# Side-chain swaps in a minibinder against an MgtE intracellular N domain

The target was the MgtE intracellular N domain-containing protein from Ectothiorhodospiraceae.

Target sequence: MTELMNNTATTLDTAANDAVHALPWTDGALETVNTAVRMGEYGAARLRFLKLAEQSQIRVLQHIPQKEAIRLAGGLPPYTVARLFEQLPRPLGRAIIQALPEVKRQGVVVILNHRRSHAPRQQAMG

Starting binder sequence: SIEKDIKEFIKELDFDDREGLINKFIDLVMLVLEDYRNKLSKEALFNYAKFAFNLAKKEAKKRNKEIEEEFEEKEEDFYDLIKKLLKNYQ

Every structure and binding outcome described here was predicted by computation, and none was measured.

## N23D + L81F

Binder N23, in helix 2, hydrogen-bonded to target Y79 and packed against Y79 and R83. Binder L81, in helix 4, rested against target Y79, I111 and H114. In silico, the affinity of the N23D + L81F design declined relative to the parent sequence, at this stage the starting binder.

The variant could not be placed reliably on the target. Either the added charge or the bulkier ring could have been responsible, and neither swap was kept.

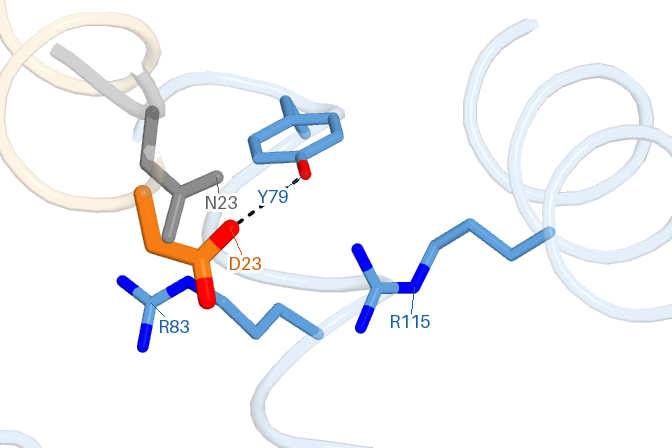
N23D near target Y79, R83 and R115, with the old side chain in gray, the new one in orange and target residues in blue. These views use one predicted model apiece and draw its polar contacts as dashes; a bond that most other predictions lack is treated as absent in the text.

## E76K

This swap reversed the charge of binder E76, a helix 4 residue with no persistent target contact. Its predicted effect on binding was neutral.

The lysine also found no steady partner, which probably explained why charge mattered little here. The parent sequence was retained.

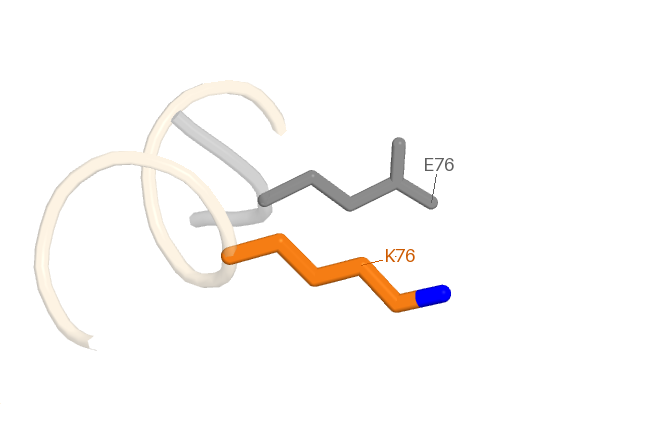
E76K, with no target residue close enough to be drawn.

## N23Y + L81R

Binder N23, which lay against target Y79 and R83, became tyrosine, and binder L81, which touched target Y79, I111 and H114, became arginine. Assessed against the target, this design showed a predicted loss in affinity.

No dependable binding mode emerged. Tyrosine may have been too large for its site, or arginine may have brought a charge into a largely nonpolar patch. Both swaps were discarded.

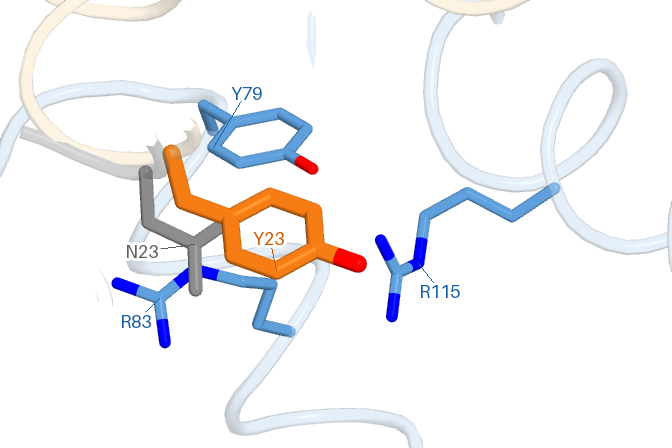
N23Y laid onto the earlier design's pose, near target Y79, R83 and R115.

## L81F + L85T

Both swaps fell in binder helix 4, where L81 met target Y79, I111 and H114, and L85 only grazed target G107. With L81F + L85T, the binder ended up binding worse in the prediction.

Its position on the target was uncertain. Phenylalanine added bulk, while threonine removed nonpolar surface and is less suited to helices than leucine. This design could not separate those effects and was dropped.

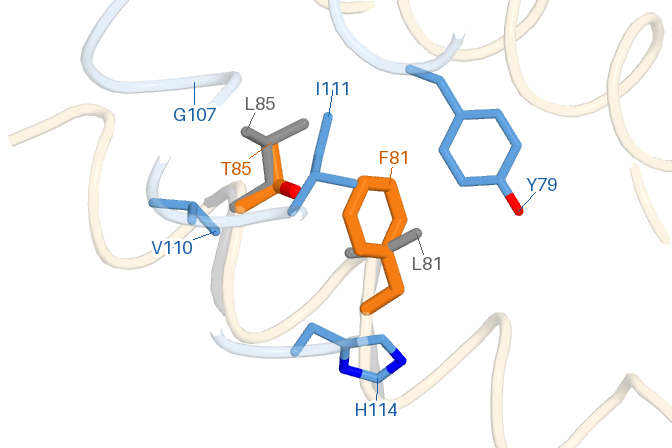
L81F + L85T laid onto the earlier design's pose, near target Y79, G107, V110, I111 and H114.

## L81F

Here the only swap was at binder L81, the leucine packed against target Y79, I111 and H114. L81F was expected to weaken binding.

Again no convincing complex formed, and the leucine stayed. Because phenylalanine is also hydrophobic, the site appeared to depend on size and shape as well as nonpolar character. This swap could have been enough to account for both earlier losses that included it.

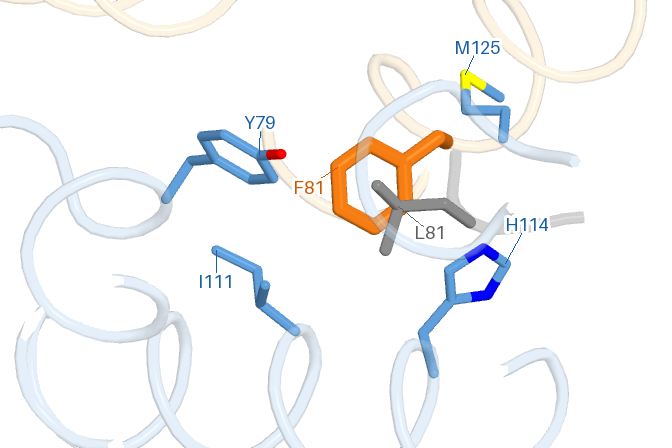
L81F beside target Y79, I111, H114 and M125.

## D80R + K84R

In binder helix 4, D80 brushed target H114 and K84 hydrogen-bonded to it. Adding D80R + K84R to the binder made predicted binding weaker.

The arginines could not be assigned reliable contacts. Their large cationic groups may have crowded H114 or been repelled by the basic residues of that target helix, although neither swap was tested alone. The parent sequence was unchanged.

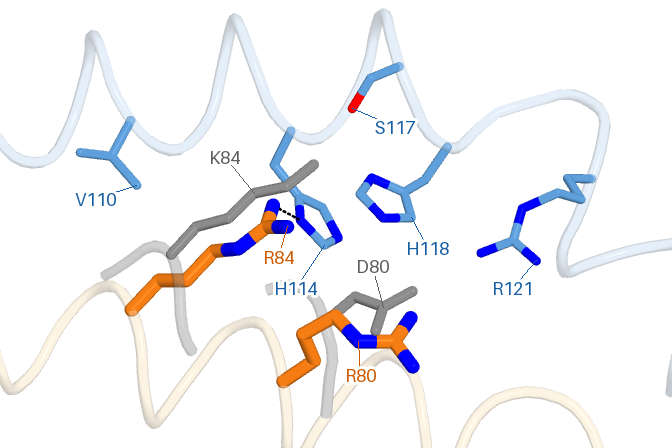
D80R + K84R near target V110, H114, S117, H118 and R121.

## D27L + R37K

Binder D27, in helix 2, hydrogen-bonded to target T80, including its backbone, while the binder loop residue R37 made only glancing contact with target V103. The computed affinity of this design fell below that of the parent sequence.

The model settled on no clear arrangement. Leucine cannot make the side-chain hydrogen bonds of aspartate, so D27L was a more plausible cause than the conservative R37K, though this was not isolated. Neither was carried forward.

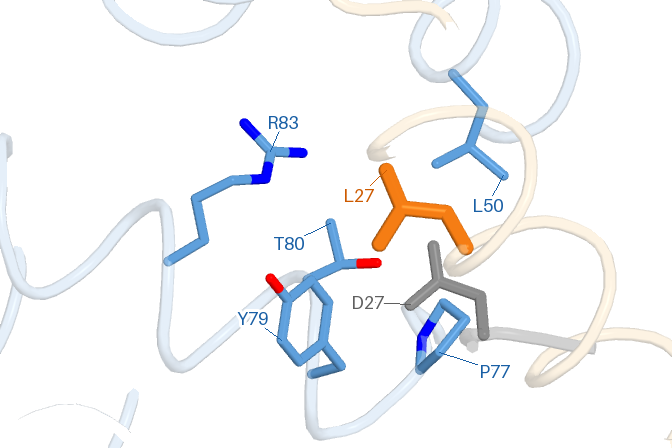
D27L near target L50, P77, Y79, T80 and R83.

## D27E + L81F

This design lengthened binder D27, the partner of target T80, and placed a ring at binder L81, next to target Y79, I111 and H114. The modelled effect was unfavorable for binding.

The complex was poorly defined, and the design was set aside. Since L81F had already lowered predicted affinity alone, the result said little about glutamate except that it provided no rescue.

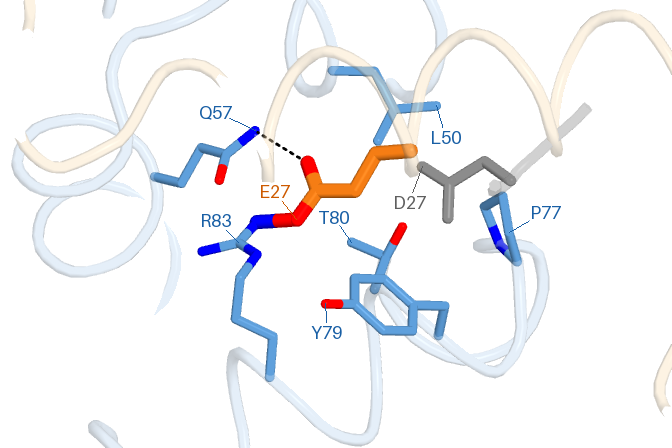
D27E near target L50, Q57, P77, Y79, T80 and R83.

## K74E

Binder K74, in helix 4, had no lasting contact with the target, and this swap made it acidic. Modelled against the target, the variant showed essentially no change in affinity.

E74 likewise formed no stable contact, consistent with a position on the margin of the interface. The parent sequence remained the starting binder.

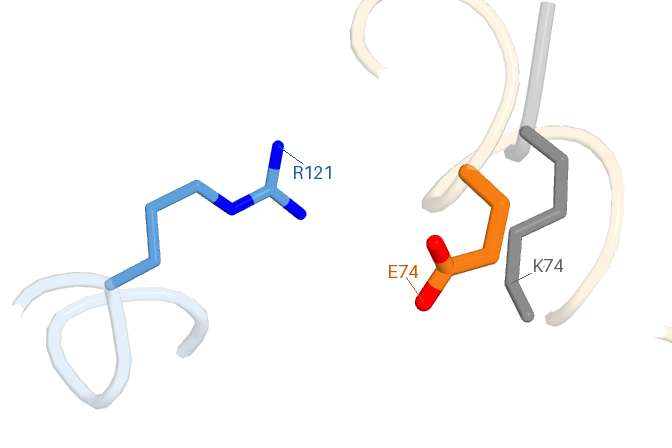
K74E and target R121.

## N23D + K74E

The swap at binder N23, which touched target Y79 and R83, was paired with the swap at binder K74, which had no steady partner. This time the binder was predicted to bind far better.

D23 kept the hydrogen bond to target Y79 and the packing against Y79 and R83, while E74 still lacked a steady contact. Aspartate has nearly the shape of asparagine, and its charge may have suited the nearby target R83 and R115, despite the like charge of target E54.

As K74E alone had been neutral, N23D was the likelier source of the gain, although the swaps may have acted together. Its earlier pairing with L81F had probably masked any benefit. This design became the parent sequence.

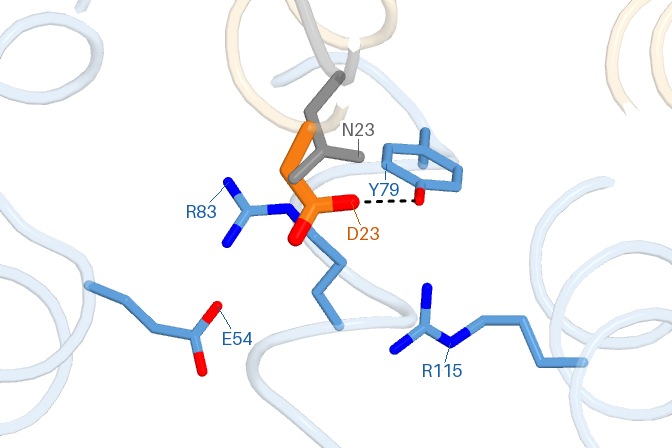
N23D among target E54, Y79, R83 and R115.

## D27V

In the new parent sequence, binder D27 packed against target L50 and T80, hydrogen-bonded to T80 and formed a salt bridge with R83. D27V was expected to weaken binding sharply.

No trustworthy complex was obtained. Valine could supply neither the hydrogen bond nor the salt bridge, and its branched side chain is a poor helix former. This single swap pointed to D27 as a polar anchor, and the aspartate was retained.

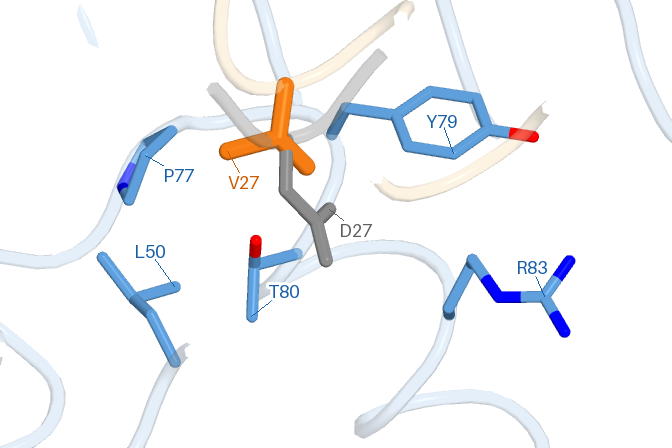
D27V near target L50, P77, Y79, T80 and R83.

## D27E + K84I

Binder D27 engaged target L50, T80 and R83, and binder K84 hydrogen-bonded to target H114. Introducing D27E + K84I made the computed binding much weaker.

The binder had no well-defined position. Glutamate preserved the charge but may have overreached T80 and R83, while isoleucine could not hydrogen-bond to H114. Either change could have caused the loss, and both were rejected.

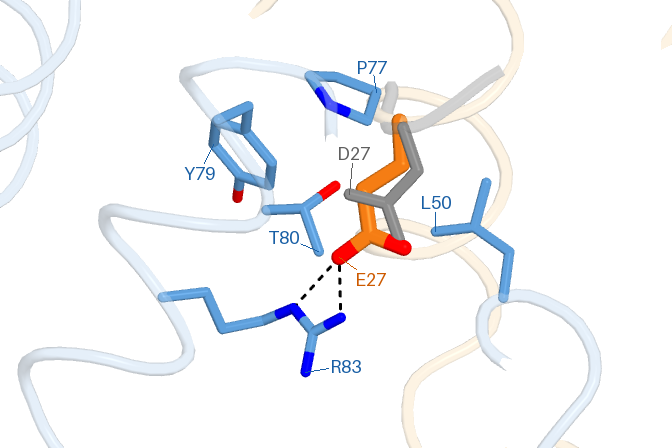
D27E beside target L50, P77, Y79, T80 and R83.

## M30F + N88I

Binder M30, in helix 2, lay against target P78, Y79 and I111, and binder N88, in helix 4, against target Q106 and V110. In silico, the affinity of this design improved over the parent sequence.

F30 and I88 kept the same partners. Elsewhere, binder D23 gained a salt bridge with target R115, binder L31 reached target L50 and binder E34 reached target P78, while binder L85 lost its packing on target G107. A rigid ring may have filled the nonpolar patch better than methionine, and isoleucine may have suited V110 better than asparagine. Their contributions were not separated, and both entered the parent sequence.

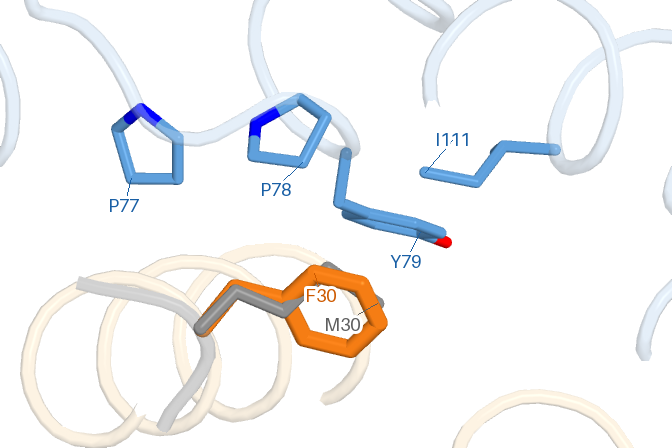
M30F against target P77, P78, Y79 and I111.

## L81E + I88L

Binder L81 still touched target Y79, I111 and H114, and the recently added binder I88 touched target Q106 and V110. The predicted effect of L81E + I88L was strongly unfavorable for binding.

The variant could not be positioned with confidence and was discarded. Burying a carboxylate against Y79 and I111 seemed a likelier cause than exchanging isoleucine for its isomer. Although L81E was not isolated, every design that replaced L81 had lost predicted affinity.

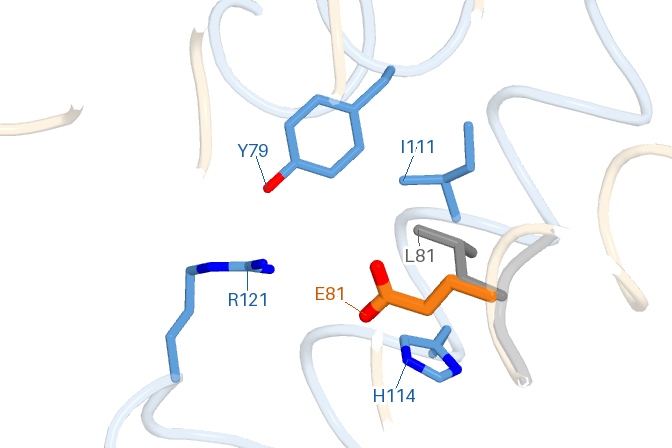
L81E laid onto the earlier design's pose, near target Y79, I111, H114 and R121.

## D23P + F30M

Binder D23 hydrogen-bonded to target Y79, packed on Y79 and R83, and paired with R115, while binder F30 covered target P78, Y79 and I111. Evaluated against the target, the design showed a large predicted loss in affinity.

P23 only skimmed target Y79 and R83, M30 packed on target P78 alone, and binder E34 lost its packing on P78. Proline removed the polar interactions and may have distorted helix 2. Such a shift would explain why methionine reached less of the target than it had in earlier designs, but the swaps were not tested separately. Neither was kept.

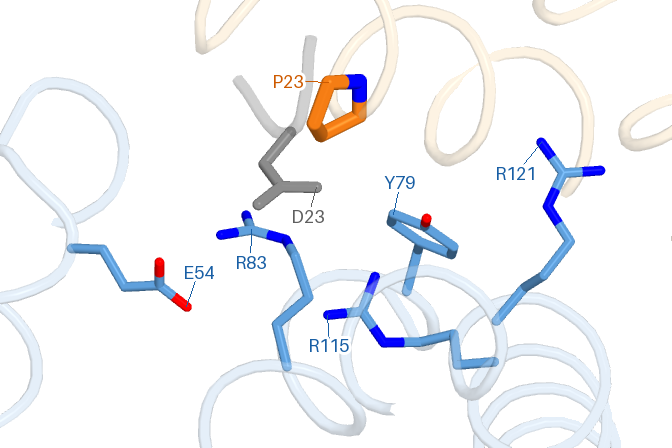
D23P near target E54, Y79, R83, R115 and R121.

## L85Y

Binder L85, in helix 4, made only marginal contact with target P78 and G107. With L85Y, the binder ended up binding better in the model.

The tyrosine packed against both residues. Glycine has no side chain, so G107 probably left room for a broad ring to lie against the target helix and reach P78. This apparently outweighed the loss of packing between binder L31 and target L50, and between binder K84 and target V110. The swap was carried forward.

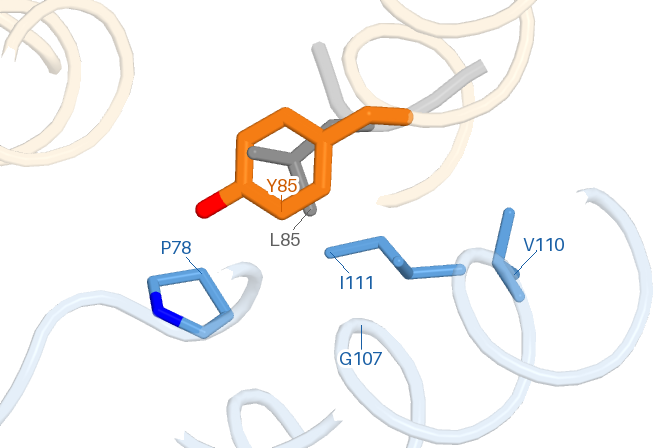
L85Y near target P78, G107, V110 and I111.

## The resulting binder

The best design overall carried N23D + M30F + K74E + L85Y + N88I. Its modelled interface was confident, and its predicted binding was far better than that of the starting binder.

Final sequence: SIEKDIKEFIKELDFDDREGLIDKFIDLVFLVLEDYRNKLSKEALFNYAKFAFNLAKKEAKKRNKEIEEEFEEEEEDFYDLIKKYLKIYQ

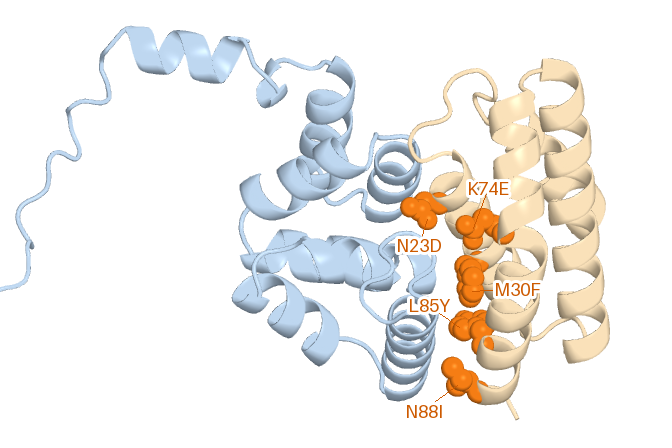
The whole final complex, with the target in pale blue, the binder in pale orange and the side chains that differ from the start as orange spheres.

## What the predictions favored against this target

The predictions favored a nonpolar core, presented by binder helices 2 and 4, over target P78, Y79 and I111. Binder I26, F30 and L81 covered this patch, with leucine preferred at 81. An aromatic ring at binder 85 suited target P78 and G107, and binder I88 extended the packing to target Q106 and V110. Tyrosine at 85 was supported by a single swap, whereas F30 and I88 were supported only as a pair.

Beside the core, short acidic side chains were favored. Binder D23 engaged target Y79 and R115, and binder D27 engaged target T80 and R83. On helix 4, binder D77 and K84 hydrogen-bonded to target H114. Binder E74 paired with target R121 in the final model, although charge reversal at 74 or 76 alone had made little predicted difference.

The clearest swaps to avoid were phenylalanine at binder 81 and valine at binder 27, each unfavorable alone in the predictions. Evidence from paired swaps also argued, less firmly, against a charge at 81, leucine or glutamate at 27, proline or tyrosine at 23, isoleucine at 84, and arginines at 80 and 84 together.